# Side-chain edits in a minibinder against a response regulatory domain

The target is a bacterial response regulatory domain-containing protein.

Target sequence: MTRILLVEDHEEIWDFLSRRLQRRGYEVILAHDGQDGVDKAKVAAPDIVLLDMNLPILDGWTAARTIRADPSIPRIPIIALTAHAMSGDREKTLAAGCDDYHAKPVDFSRLLGQIEALLPATATEAAAQ

Starting binder sequence: PSLKEILLMKIRYYGKELGKTKEHIDTFNYFLEQAEKSDPKGDIEDTKEMMEILERYVKKLQQ

Predicted starting complex, target first:
Amino acid sequence: MTRILLVEDHEEIWDFLSRRLQRRGYEVILAHDGQDGVDKAKVAAPDIVLLDMNLPILDGWTAARTIRADPSIPRIPIIALTAHAMSGDREKTLAAGCDDYHAKPVDFSRLLGQIEALLPATATEAAAQ
Amino acid sequence: PSLKEILLMKIRYYGKELGKTKEHIDTFNYFLEQAEKSDPKGDIEDTKEMMEILERYVKKLQQ
Repeated sequence: MTRILLVEDHEEIWDFLSRRLQRRGYEVILAHDGQDGVDKAKVAAPDIVLLDMNLPILDGWTAARTIRADPSIPRIPIIALTAHAMSGDREKTLAAGCDDYHAKPVDFSRLLGQIEALLPATATEAAAQ
Repeated sequence: PSLKEILLMKIRYYGKELGKTKEHIDTFNYFLEQAEKSDPKGDIEDTKEMMEILERYVKKLQQ
């Protein structure tokens, strides 16, 4: 089962988003701050990370850089969830090592397409079955 | 009215009644945006889940 690490501190957001992802056959691992996200990226072996950039304790850009700098963490796809679609945020998220970004408010159909595009074809087909 | 229409009416009602702080207002705007951007036909399970999450949030604020 494809495993998604969702790093989001706002309960109403992560509760709804995780339920929708689970209904699509994904396993969802939750982290509620940037440090928790880094720790779980290391120990939980997720296939993809959805990373909110506005996090307490350790912000999402720093979390992404930390994940990428850690040689014990494989290069897993990271989608940044951003508050703005401004060009500076896009460049900043890509420079931090994210593979794509998604401007809030979340459009679930579009987000799902971004997830599928970054996952290996075998993992995506298994989740769809 | 449809379940989605009921959800939208509840979000707007509680947003006006309970949206006192920026955090509260932002959270009700999140509910509204998600309900409006849902699948055009409206996934009944999505709508039911959002209703439950909204009601839990409202209960927290009415404490």

All structures and binding outcomes here are computed predictions, not laboratory measurements.

## 1. R56→H

In the R56→H variant, the predicted bond with the target is weaker than in the starting design. R56, on binder helix 3, forms salt bridges with target E11 and D15, despite lying near the target's like-charged R19. The variant cannot be placed reliably, but histidine, shorter and mostly uncharged, probably cannot replace those bridges. The edit is dropped.

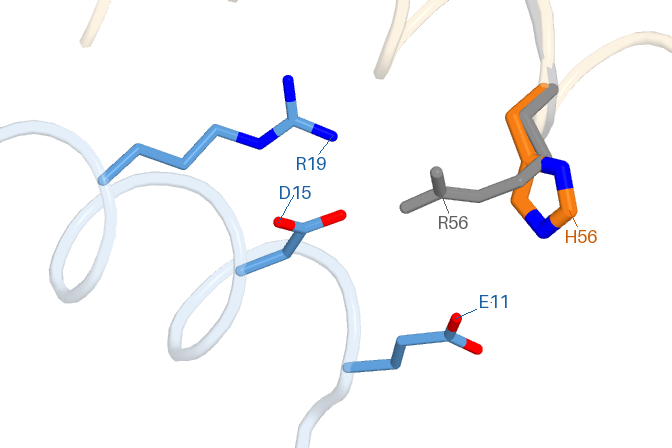
R56→H overlaid on the earlier pose, with the old side chain gray, the new one orange, and target E11, D15 and R19 blue. In every panel, a dashed line is a polar contact in that particular model; some don't hold up in repeat predictions, and the text doesn't count them.

## 2. F31→H

Predicted engagement of the target by the F31→H variant wanes. F31, on binder helix 2, rests against target E12, while the contacts of histidine are uncertain. Glutamate has a nonpolar stem beneath its charged tip, which a smaller, more polar ring may cover less well. F31 stays.

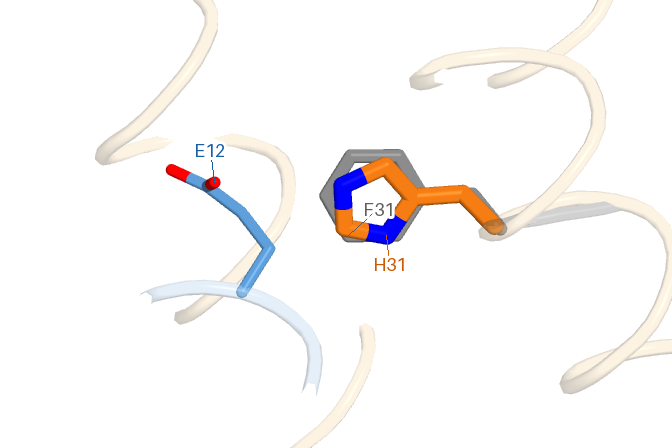
F31→H overlaid on the earlier pose, beside target E12.

## 3. D46→F

Carrying D46→F, the binder is predicted to bind worse than the starting design. D46, on binder helix 3, lies against target F16 and R20 and forms salt bridges with R20 and R23. No dependable arrangement emerges for the variant. Phenylalanine cannot balance the arginines' charge, which probably outweighs any packing it offers, and D46 is retained.

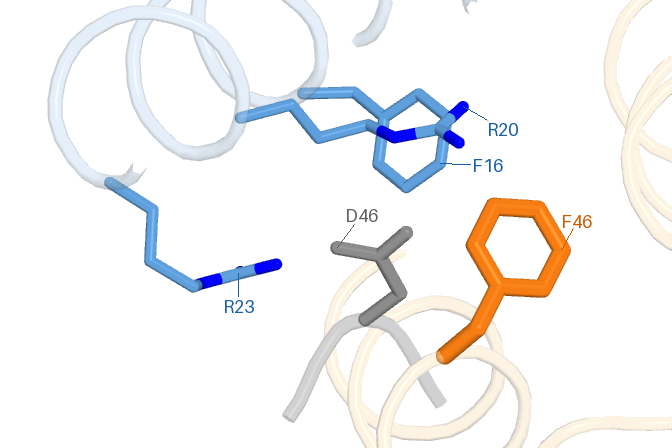
D46→F with target F16, R20 and R23.

## 4. Y30→L

Y30→L gives a worse predicted binder. Y30, on binder helix 2, packs against the hydrophobic target residue I13. Leucine is hydrophobic too, but may lack the reach and flat face of the ring; its placement is too uncertain to confirm this. The starting design stands.

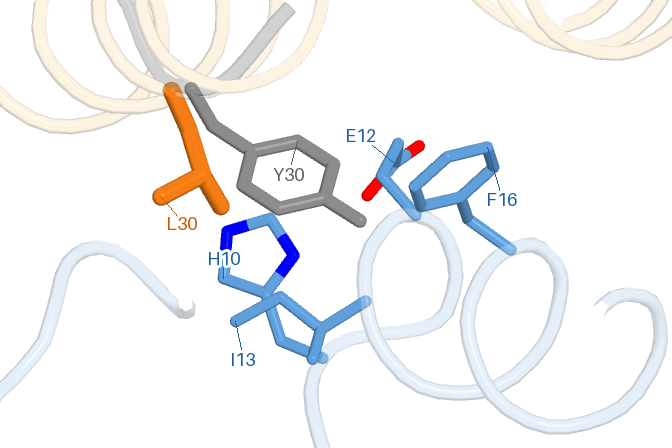
Y30→L with target H10, E12, I13 and F16.

## 5. E45→W + Y57→R

In the E45→W + Y57→R variant, modelled binding is weaker than in the starting design. On binder helix 3, E45 touches target R23 and Y57 touches target E12. Neither replacement has a trustworthy position. Losing an acid near arginine could matter, as could losing a ring against E12, but the effects cannot be separated. Both edits are dropped.

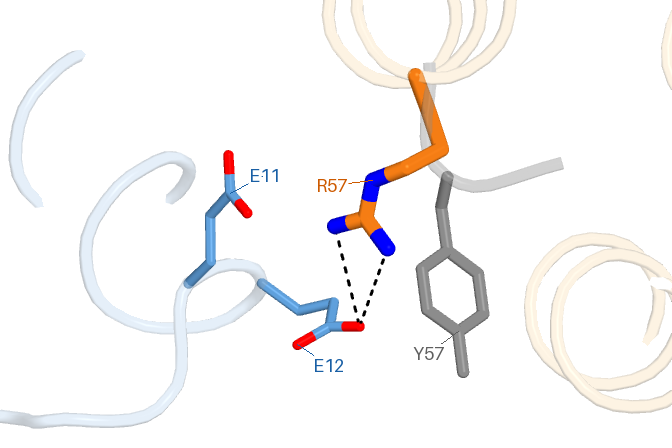
Y57→R with target E11 and E12.

## 6. D46→G + Y57→H

Engagement of the target by the D46→G + Y57→H variant is predicted to weaken. Glycine removes the side chain that pairs with target R20 and R23, and tends to loosen helices. Histidine offers target E12 a smaller ring than tyrosine does. Either edit could be responsible, the new contacts are unresolved, and neither is kept.

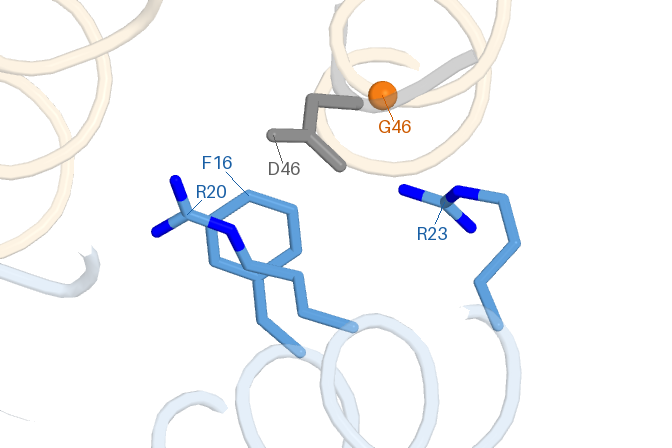
D46→G overlaid on the earlier pose, with target F16, R20 and R23.

## 7. T27→N

Carrying T27→N, the binder is expected to bind worse than the starting design. T27, on binder helix 2, sits against target E12. Asparagine exchanges a compact, methyl-bearing branch for a polar amide that may fit less snugly, although no firm structure shows this. T27 remains.

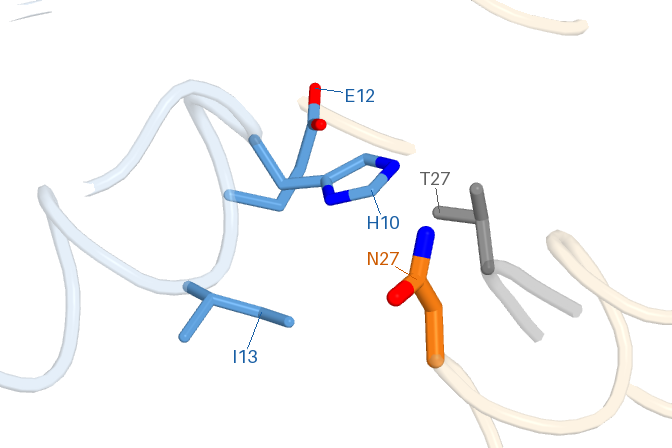
T27→N with target H10, E12 and I13.

## 8. I53→R

I53→R yields a poorer predicted binder. I53, on binder helix 3, nestles among target E12, D15, F16 and R19. The variant's docking is uncertain. Arginine could in principle pair with the acids, but it probably sacrifices compact nonpolar packing and brings positive charge close to R19. The edit is set aside.

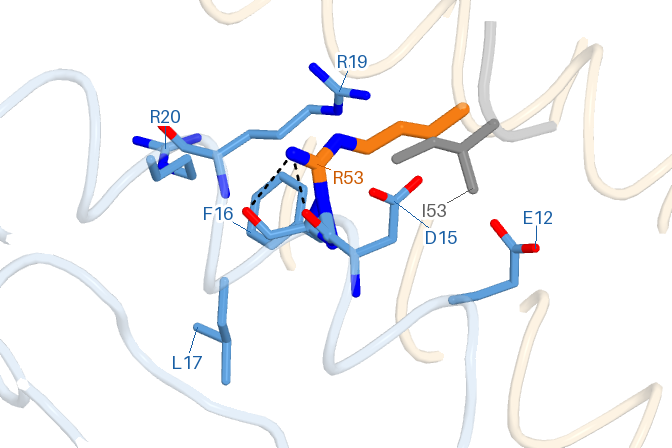
I53→R with target E12, D15, F16 and R19.

## 9. F31→L

In the F31→L variant, the computed bond with the target is weaker than in the starting design. Leucine keeps the nonpolar character of binder F31, but no reliable contact with target E12 can be assigned to it. Since histidine also fares worse, the position seems to favor a large hydrophobic ring. F31 is kept.

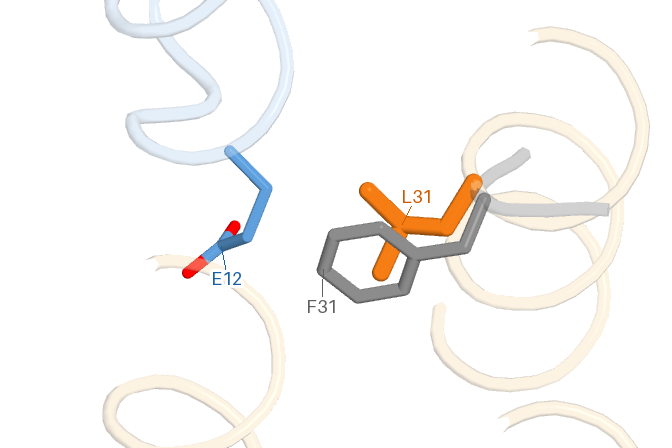
F31→L beside target E12.

## 10. E49→D

Predicted engagement of the target by the E49→D variant intensifies greatly. E49, on binder helix 3, packs against target F16 and R19 and forms a salt bridge with R23. Aspartate preserves all of this and adds a salt bridge with R19. Shortening the side chain by one methylene appears to put the same charge where both arginines can use it. This variant becomes the best design so far.

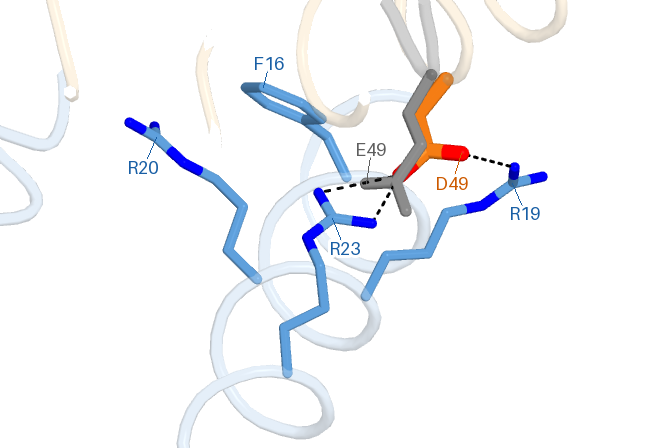
E49→D with target F16, R19, R20 and R23.

## 11. K37→A

Carrying K37→A, the binder is predicted to bind much like the best design so far. In that design K37, on binder helix 2, forms a salt bridge with target loop residue D107, whereas alanine makes no persistent contact. The bridge seems to contribute little, as is common when water competes for charged groups. The edit is not carried forward.

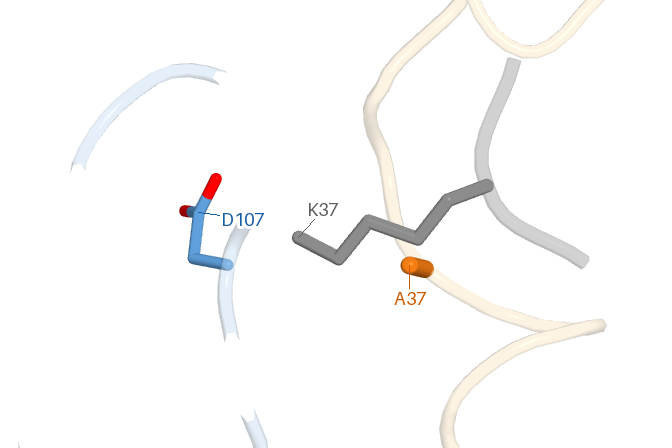
K37→A beside target D107.

## 12. D49→W + R56→H

D49→W + R56→H makes a far worse predicted binder. The edits remove both the acid that pairs with target R19 and R23 and the base that pairs with target E11 and D15, and no credible binding arrangement remains. R56→H is unfavorable alone in variant 1, so the share due to tryptophan is unknown. Both are discarded.

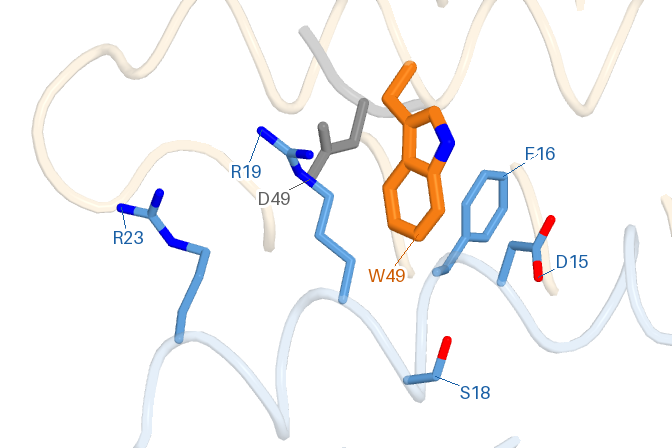
D49→W with target D15, F16, R19 and R23.

## 13. E33→V + M50→L

In the E33→V + M50→L variant, the predicted bond is stronger than in the best design so far. The partners are unchanged: position 33 on binder helix 2 meets target P105, and position 50 on helix 3 meets target F16. Valine may suit the nonpolar proline better than glutamate, and leucine may pack with less loss of flexibility than methionine. Neither edit can be credited alone, and both are carried forward with D49.

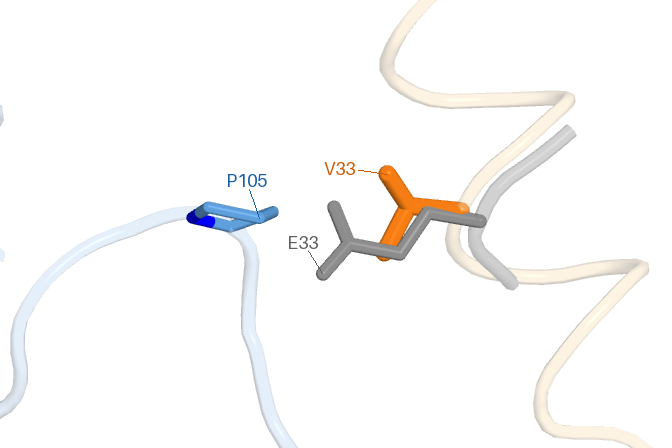
E33→V beside target P105.

## 14. I53→F + R56→Y

Modelled engagement of the target by the I53→F + R56→Y variant falls sharply. Phenylalanine may crowd the space that isoleucine fills among target E12, D15, F16 and R19, while tyrosine has no charge for target E11 and D15. Without a reliable structure or separate edits, the loss cannot be apportioned. Neither edit is retained.

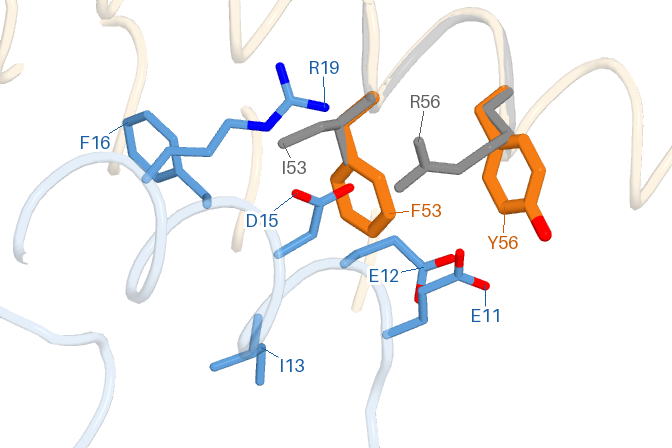
I53→F + R56→Y overlaid on the earlier pose, with target E11, E12, D15, F16 and R19.

## 15. S38→L

Carrying S38→L, the binder is predicted to bind better than the best design so far. S38, in a binder loop, has no lasting contact with the target. Leucine only grazes target R20, and binder E45 loses its packing against target R23, so the contacts do not readily explain the gain. L38 is carried forward with V33, D49 and L50.

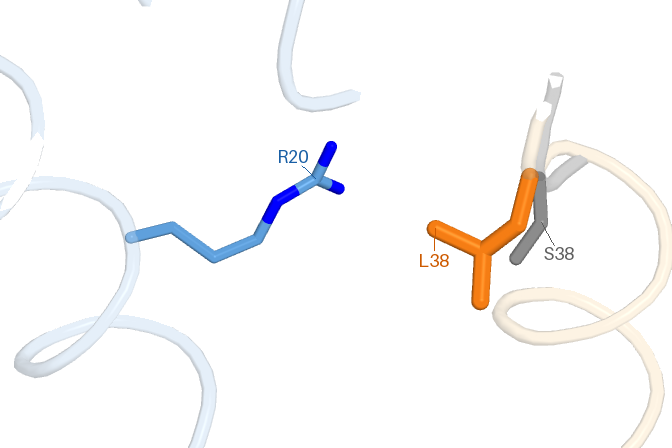
S38→L beside target R20.

## 16. I53→R

I53→R gives a much worse predicted binder than the best design so far. As in variant 8, isoleucine's packing against target E12, D15, F16 and R19 gives way to an uncertain arrangement. A loss in both backgrounds suggests that this site is poorly suited to a long, positive side chain. I53 stays.

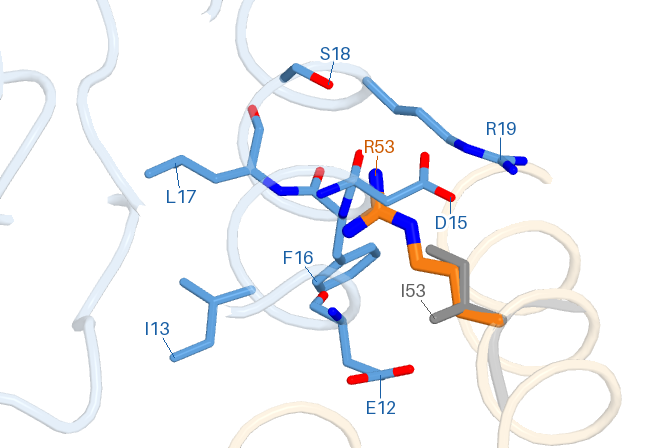
I53→R overlaid on the earlier pose, with target E12, D15, F16 and R19.

## 17. L50→F + K60→E

In the L50→F + K60→E variant, the predicted bond is far weaker than in the best design so far. On binder helix 3, L50 rests on target F16 and K60 forms salt bridges with target E11 and E12. The new contacts cannot be established. Charge reversal probably brings repulsion, and the ring may crowd F16, but neither effect is isolated. Both edits are dropped.

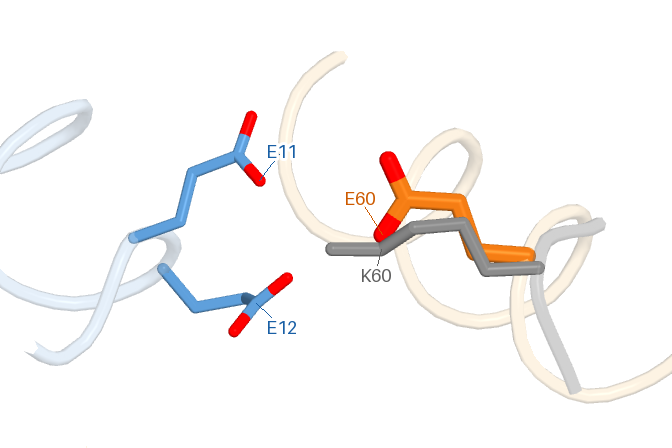
K60→E overlaid on the earlier pose, with target E11 and E12.

## The best design overall

Variant 15 ranks highest, with predicted binding far better than that of the starting design. It carries E33→V + S38→L + E49→D + M50→L.

Final binder sequence: PSLKEILLMKIRYYGKELGKTKEHIDTFNYFLVQAEKLDPKGDIEDTKDLMEILERYVKKLQQ

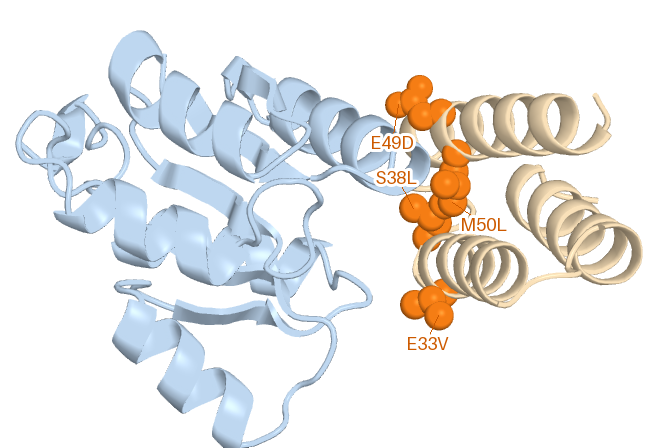
The final complex, with the target pale blue, the binder pale orange, and side chains that differ from the start as orange spheres.

## What this target wants from a binder

The predictions favor nonpolar packing around target F16, flanked by complementary charges. Binder L50 and I53 supply medium-sized aliphatic side chains at the center. On one side, the short acids D46 and D49 pair with the target's R19, R20 and R23 cluster, with aspartate much preferred to glutamate at 49. On the other, binder R56 and K60 supply positive charge to target E11, E12 and D15.

Around target H10, E12 and I13, the favored design keeps the compact T27 and the rings of Y30, F31 and Y57. Binder V33 rests on target P105, and binder Q34, never edited, hydrogen-bonds to the backbone of target V106. Leucine is favored at binder position 38 for unclear reasons, while the K37 salt bridge appears dispensable.

The predictions disfavor arginine at binder position 53, asparagine at 27, smaller replacements for the rings at 30 and 31, and loss of charge at 46 or 56. Large aromatics at 49, 50 or 53, replacement of Y57 and an acid at 60 also look risky, although that evidence comes only from paired edits.